A tryptophan lies among the helices that form this binding site, with mostly nonpolar side chains around it and a short strand nearby. The site belongs to an ArnR1-like winged helix-turn-helix domain-containing protein from Methanocella, represented here by what may be a single domain. Every complex below is a model, and every binding outcome a prediction drawn from it rather than a measurement.

Target sequence: MTSMSHGHDEPQEQLEHIFKCYCETGLTLATLAVVRRGASTISEARDNIASYTAEMMIVDEKKLARELEDLVRQGCVELKEGRYYITPKGKNLMFIMLKQWNKYVDAMNNLWGCYYGA

The starting design is a 69-residue minibinder: MSREERRKKAAEEVKQIKEYAKKNGVDVEVKIGSEEVFSSNLPLEKKLLAMQAFLRILNIALNLLLSDD

A model of the two together, with the target as the first chain:
Amino acid sequence: MTSMSHGHDEPQEQLEHIFKCYCETGLTLATLAVVRRGASTISEARDNIASYTAEMMIVDEKKLARELEDLVRQGCVELKEGRYYITPKGKNLMFIMLKQWNKYVDAMNNLWGCYYGA
Amino acid sequence: MSREERRKKAAEEVKQIKEYAKKNGVDVEVKIGSEEVFSSNLPLEKKLLAMQAFLRILNIALNLLLSDD
């Protein structure tokens, strides 16, 4: 071995990228779900995500704001007088993503040695 | 099952997941937007364990959120 930086190359970076994609998918689902329950500000949505998940899921407020802006651009959420409302397109997206999310979590549990959960 | 029972059961399951991870050298928190979610200092085996635990806890959290009456 002749390199001091050897041993933490592209496979680990790809794994981290995939993990971040999962986290972003979960954020989209949680955001749509709390907005679906009722119109909310950014701070209310963050607090509701934490409350409804028994403080298991904490979301950075700036990241949540960007997520809501993206969903508005996609037509899945609309902003009216400082409050975010889910649209019919957003409801449909939420249910499609949830179905795919459950399949994916099941596959990961089976692959990563979560043997007692099967 | 009532909302309170689902929350209690989920909290117990999350505690077991965190205890197993911690016993294997990994502290897991579901914080989205944190820039230190994973350090490159962990060996690959520990990163895989942390990712699995994180995703299980995230799924439990989402199921609570989505199953609320």
């Amino acid at each position: 071995m002749t390199s001091m930086s050897h041993g933490h190359d592209e496979p680990q970076e790809q794994l981290e990228h995939i993990f971040k994609c999962y986290c972003e998918t979960g954020l989209t689902l949680a955001t749509l779900a709390v907005v679906r329950r009722g119109a909310s500000t950014i701070s209310e949505a963050r607090d509701n995500i934490a409350s409804y998940t028994a403080e298991m899921m904490i979301v950075d407020e700036k990241k949540l704001a960007r997520e809501l802006e993206d969903l508005v651009r996609q037509g899945c959420v609309e902003l009216k007088e400082g409050r975010y409302y889910i649209t019919p397109k957003g409801k449909n997206l939420m249910f499609i993503m949830l179905k795919q999310w459950n399949k994916y979590v099941d596959a990961m549990n089976n692959l990563w040695g979560c043997y007692y959960g099967a | 099952m009532s909302r309170e029972e689902r929350r209690k059961k989920a909290a117990e399951e999350v505690k077991q997941i965190k205890e197993y991870a911690k016993k294997n050298g990994v502290d897991v928190e579901v914080k989205i937007g944190s820039e230190e979610v994973f350090s490159s200092n962990l060996p690959l085996e520990k990163k895989l364990l942390a990712m699995q635990a994180f995703l299980r806890i995230l799924n439990i959290a989402l199921n609570l959120l989505l199953s609320d009456d």

The binder lays its second helix across the target's helical face, passing that tryptophan, W101, and pairs a strand with the target's I58 and D60. Each variant is made from the current lead, initially the starting design, and compared with it.

## Positions 38, 58 and 66

F38W/L58R/L66F alters a loop residue that rests on target F19 and two second-helix leucines: L58, against target M57 and W101, and L66, against target M94 and L98. With these changes, the binder is predicted to bind about as before, and the lead stands.

W38 adds target E16, R58 hydrogen-bonds to the backbone of target C23, and F66 reaches target L29 and A33. Lost strand pairing with target I58 may offset these additions.

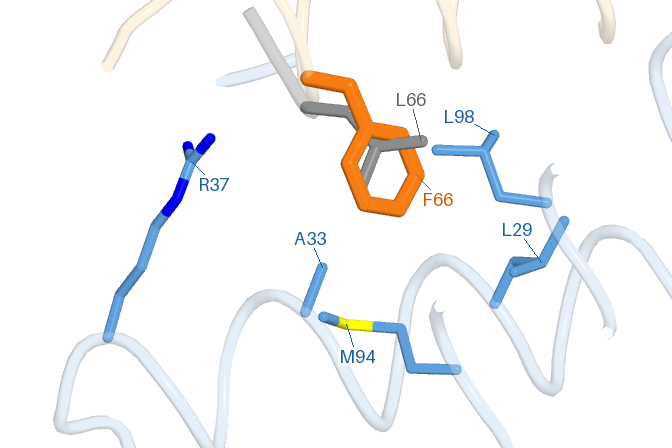
L66F beside target L29, A33, R37, M94 and L98, with the old side chain gray, the new one orange and target residues blue. Throughout, dashed lines are the polar contacts of just the one model drawn; the description keeps to bonds found in a majority of the models.

## Position 30

V30N replaces a strand valine that lies against target M57 and pairs with the backbone of target I58. If it is made, binding is likely to be comparable, so it is not kept.

N30 only grazes target E55, M56 and M57. The valine's contacts therefore seem dispensable in this design.

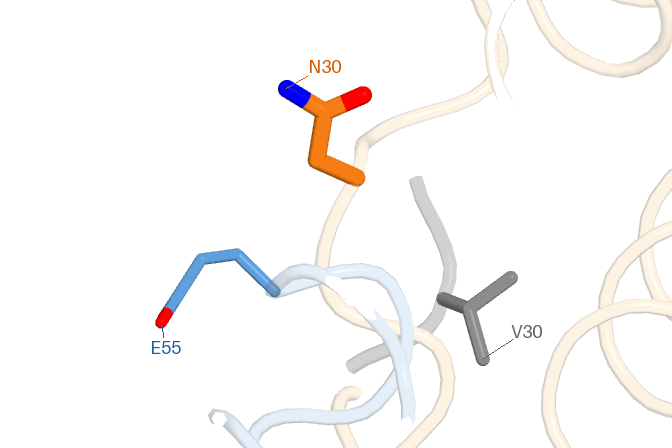
V30N near target E55, with the old binder laid onto the new pose.

## Position 65

Late in the second helix, L65 contacts target A30, A33, V34 and Y52 and makes a backbone hydrogen bond with R37. L65I emerges as a predicted loss for binding and is discarded.

Isoleucine keeps target A33, R37 and Y52 but misses A30 and V34, and binder N59 and L62 lose hold of target W101. Branching closer to the backbone probably shortens its reach and unsettles the helix.

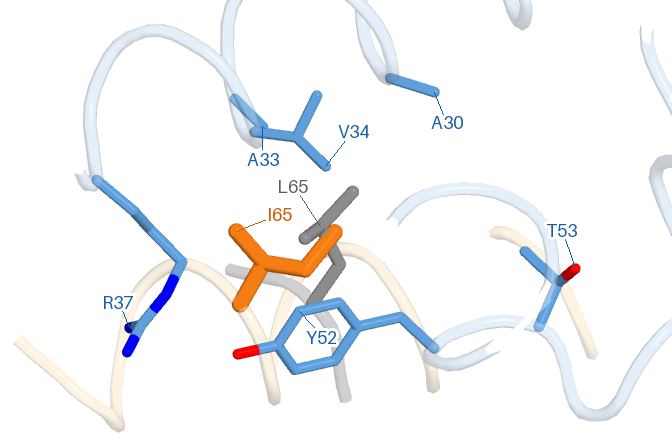
L65I among target A30, A33, V34, R37, Y52 and T53.

## Position 62

L62R puts arginine in place of a second-helix leucine nestled against target L29, A30 and W101. The binder is now expected to bind far less readily, and the change is rejected.

The model finds no reliable placement for the complex. Most likely, a long, charged side chain cannot fit this nonpolar pocket or compensate for the water it must shed.

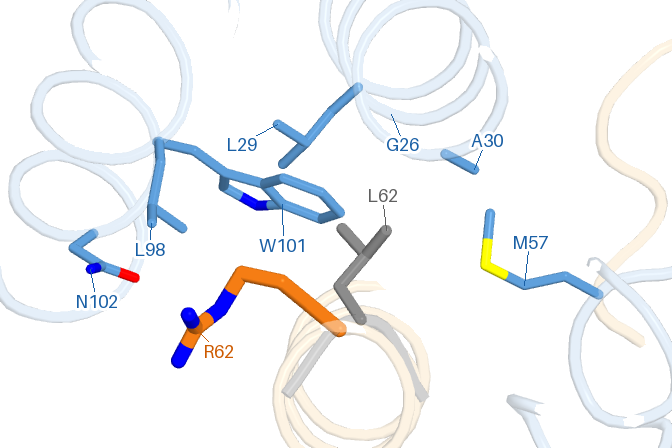
L62R with target G26, L29, A30, M57, L98, W101 and N102.

## Position 59

N59, in the second helix, hydrogen-bonds to target W101 and touches V105. With N59R, binding is likely to be better, and this variant becomes the current lead.

Arginine gives up the hydrogen bond, keeps target V105 and forms a salt bridge with target D106. Its length and positive charge plausibly suit this acidic neighbor, although the binder also shifts, so the gain may have several sources.

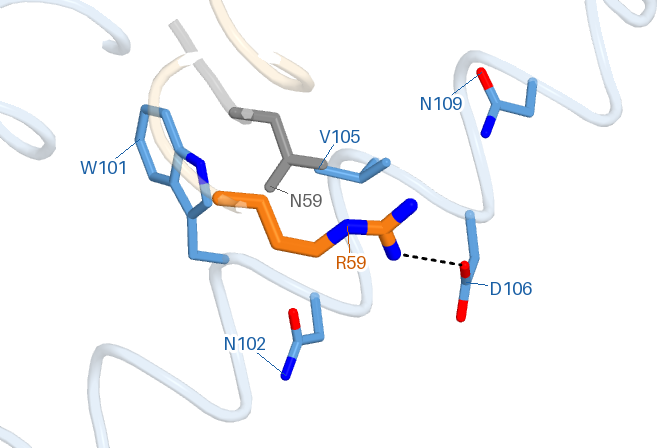
N59R alongside target W101, N102, V105, D106 and N109.

## Positions 16, 29 and 52

Q16M/E29Y/Q52K changes first-helix Q16, which skims target Y116, loop residue E29, which skims target E55, M56 and I58, and second-helix Q52, which contacts target M108 and hydrogen-bonds to N109. The set amounts to a predicted loss and is dropped.

M16 finds no stable partner, and Y29 only brushes target M56. K52 lies against target M108, N109 and W112 without the hydrogen bond. That missing bond is a possible cause, but the three changes cannot be separated.

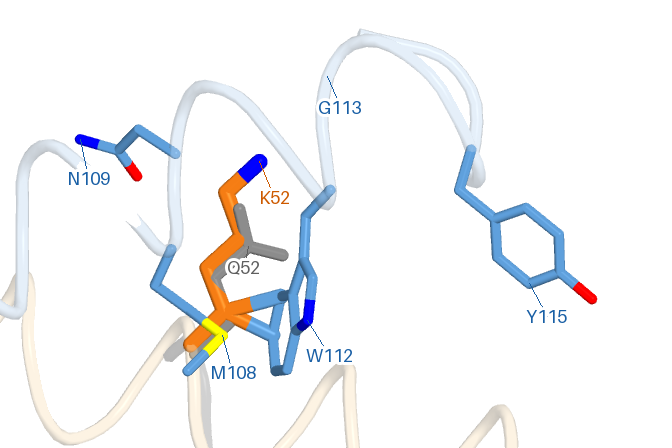
Q52K near target M108, N109, W112, G113 and Y115.

## Position 32

I32L alters a strand residue that contacts target L27, V59 and K63 and pairs with the backbone of I58 and D60. Modeled binding stays much as before, and isoleucine is retained.

Leucine preserves all these contacts, suggesting that either shape can supply the nonpolar bulk.

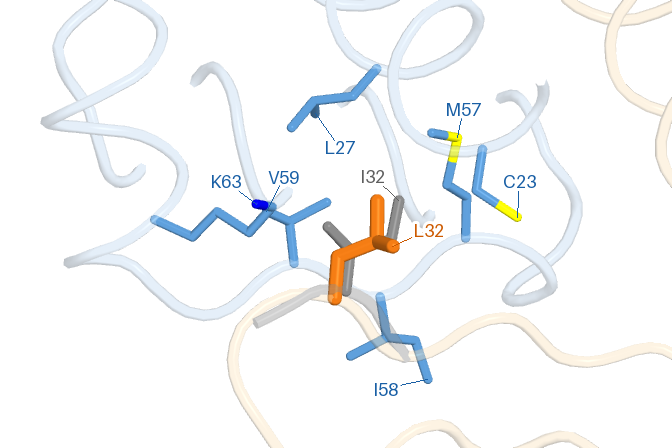
I32L with target C23, L27, M57, I58, V59 and K63.

## Position 61

Second-helix A61 sits against target Y52 and T53. If A61S is made, binding is expected to be poorer, so alanine stays.

Serine still touches target T53 and hydrogen-bonds to the backbone of Y52. That bond may not repay the cost of removing a hydroxyl from water in a close-packed spot.

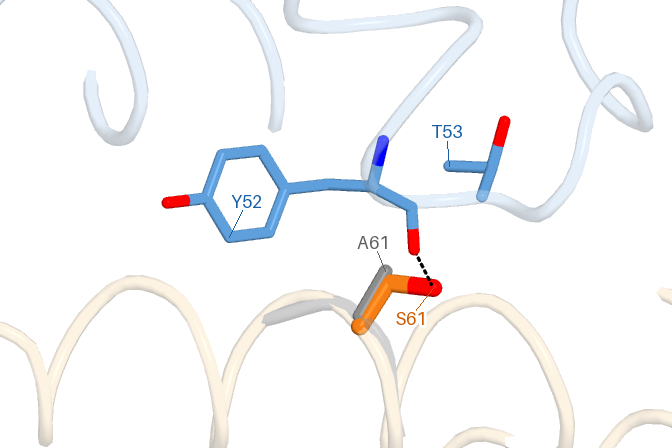
A61S against target Y52 and T53.

## Positions 30, 42 and 48

V30M/L42F/L48F enlarges three side chains. Strand residue V30 now touches target F19 and pairs with M56 and I58, loop residue L42 grazes target Q12, and second-helix L48 rests on target L15 and W112. Together the changes are a computed loss and are set aside.

Each replacement keeps the same partners, but binder I32 loses target L27 and V59. Added bulk may displace the strand, though no single change can be blamed.

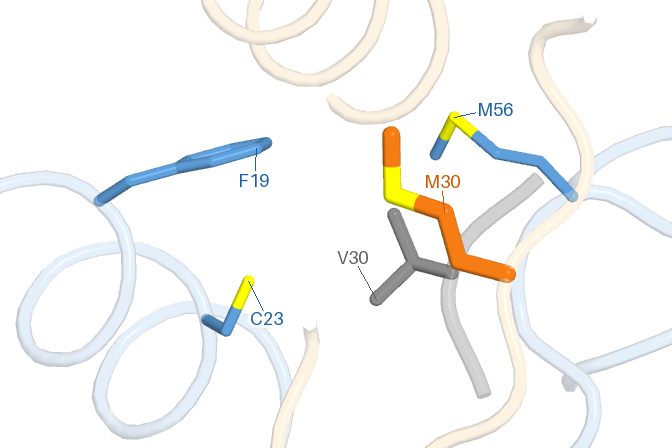
V30M near target F19, C23 and M56.

## Positions 29, 37 and 44

In E29Q/V37P/L44V, the old loop residue E29 skims target E55, M56 and I58, loop residue V37 contacts target F19, and second-helix L44 contacts target L15. The binder is now predicted to bind more readily, and all three changes enter the current lead.

Q29 hydrogen-bonds to the backbone of target E55 and lies against I58. P37 has no lasting target contact, while V44 keeps target L15. Removing a negative charge near target E55 could help, as could a stiffer loop, but neither effect is isolated.

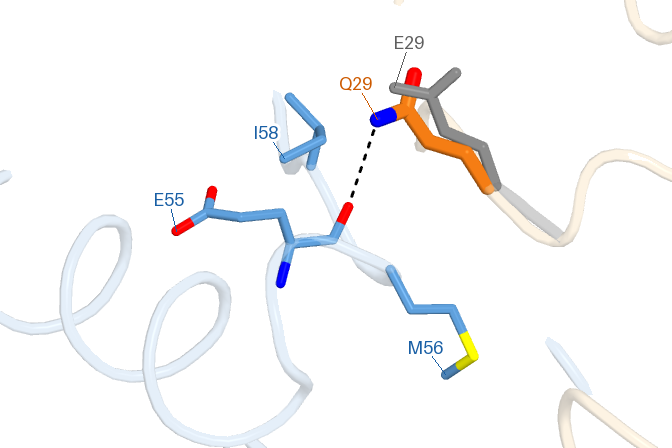
E29Q beside target E55, M56 and I58.

## Position 48

L48V shortens a second-helix leucine that rests on target W112. Binding is likely to be comparable, and the lead is unchanged.

Valine reaches both target L15 and W112, so a smaller nonpolar group appears sufficient.

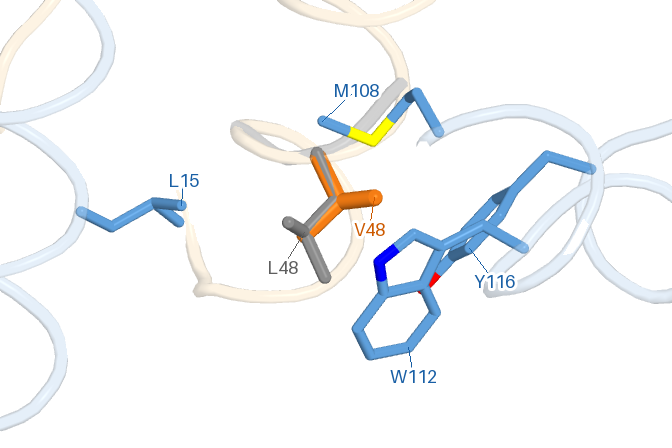
L48V among target L15, M108, W112 and Y116.

## Position 14

V14A trims a first-helix valine that touches target A54. The change is predicted to be neutral and is not adopted.

Alanine scarcely reaches target A54, which implies that this peripheral contact contributes little.

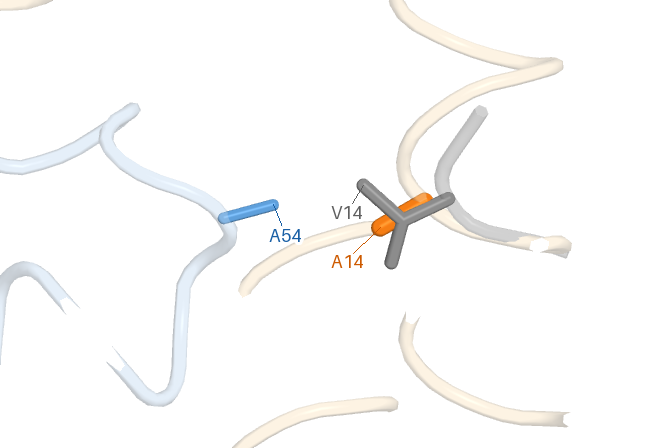
V14A opposite target A54.

## Positions 3, 31 and 62

R3L/K31H/L62Y replaces first-helix R3, close to the similarly charged target R37, strand residue K31, which grazes target I58, and L62, now against target L29, L98 and W101. This variant is expected to bind far less readily and is discarded.

L3 makes no consistent contact, and H31 rests on target I58. Y62 keeps the leucine's partners, adds target A30 and hydrogen-bonds to the backbone of G26, while binder V44, M51 and F54 lose contacts. Given the L62R result, a large, partly polar group in this pocket is the likeliest cause, although the other changes may contribute.

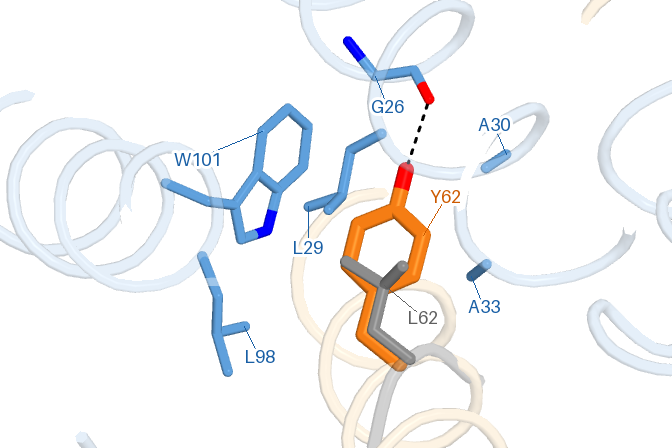
L62Y among target G26, L29, A30, A33, L98 and W101.

## Position 38

Loop residue F38 lies against target F19. With F38M, predicted binding is comparable, and phenylalanine remains.

Methionine keeps that contact, as tryptophan did earlier. The position seems to accept various large nonpolar side chains.

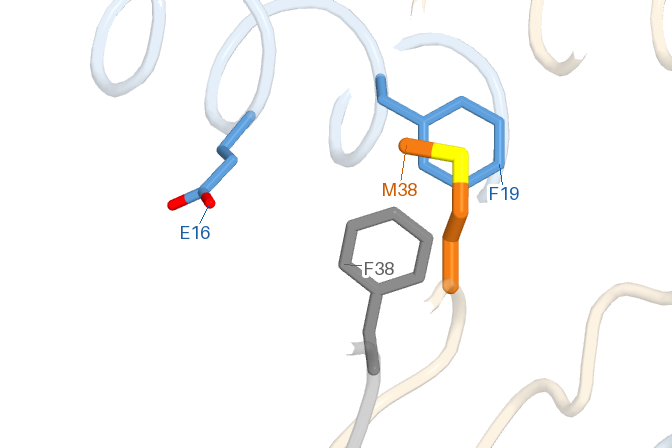
F38M beside target E16 and F19.

## Position 66

L66I changes a leucine near the end of the second helix that now contacts target R36, M94 and L98. In the model it makes little difference to binding, and it is not carried forward.

Isoleucine keeps target M94 and L98 and trades R36 for F95. As with phenylalanine earlier, this patch appears forgiving of shape.

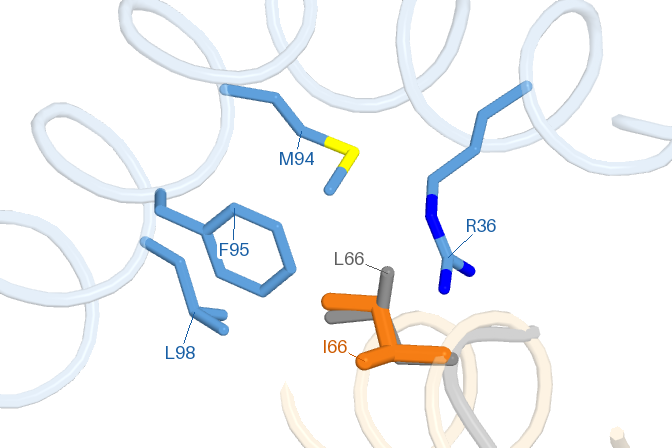
L66I with target R36, M94, F95 and L98.

## Position 18

K18Y replaces a first-helix lysine that hydrogen-bonds to the backbone of target A54. The binder is now predicted to bind more readily, and the variant becomes the current lead.

Tyrosine hydrogen-bonds to the backbone of both target A54 and M56, and binder F38 gains target E16 and K20. A rigid ring may present its hydroxyl to this loop more steadily than flexible lysine presents its amine.

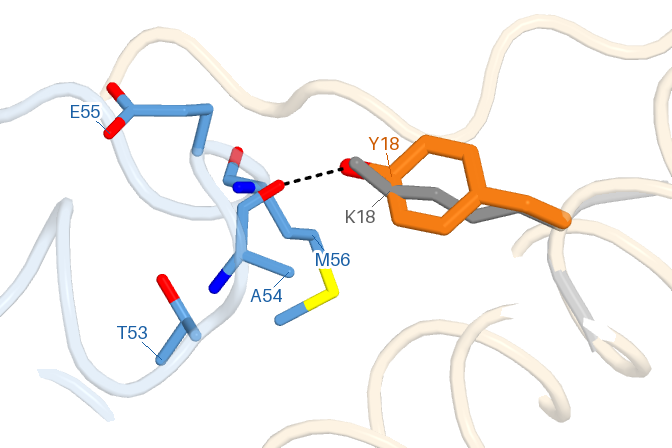
K18Y beside target T53, A54, E55 and M56.

## The resulting design

The best design overall carries K18Y/E29Q/V37P/L44V/N59R. It is predicted to bind far better than the start, and its interface is modeled with confidence.

Final sequence: MSREERRKKAAEEVKQIYEYAKKNGVDVQVKIGSEEPFSSNLPVEKKLLAMQAFLRILRIALNLLLSDD

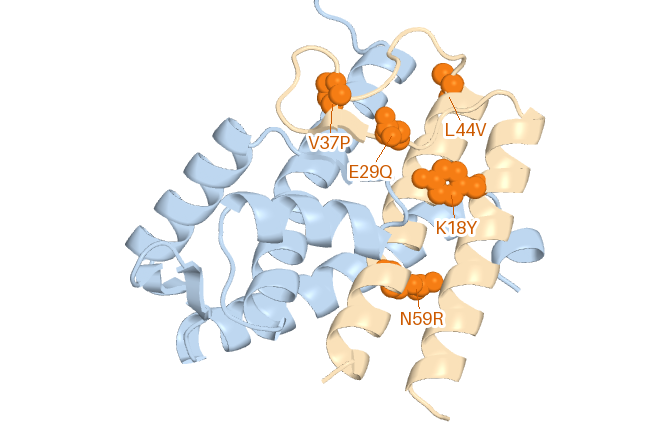
The whole final complex, with the target pale blue, the binder pale orange and side chains that differ from the start as orange spheres.

## What the target asks of a binder

The predictions favor a largely nonpolar second helix. Binder L48, M51, F54, L55 and L58 cover the surface from target L15 and F19 to W101 and W112, while V30 and I32 pair with the target's strand region. The most demanding positions appear to be 61, 62 and 65, where alanine, leucine and leucine, respectively, are preferred. Positions 32, 38, 48 and 66 tolerate the single nonpolar replacements tried.

Around this core, the models favor tyrosine at 18 and, less certainly, glutamine at 29, both bonding to the backbone of the target's A54–M56 loop. Glutamine at 52 is worth keeping for its hydrogen bond to target N109. Arginine is favored at 59, although its salt bridge with target D106 is not evident in the final model. The predictions argue against charge, and probably aromatic bulk, at 62, a hydroxyl at 61 and isoleucine at 65.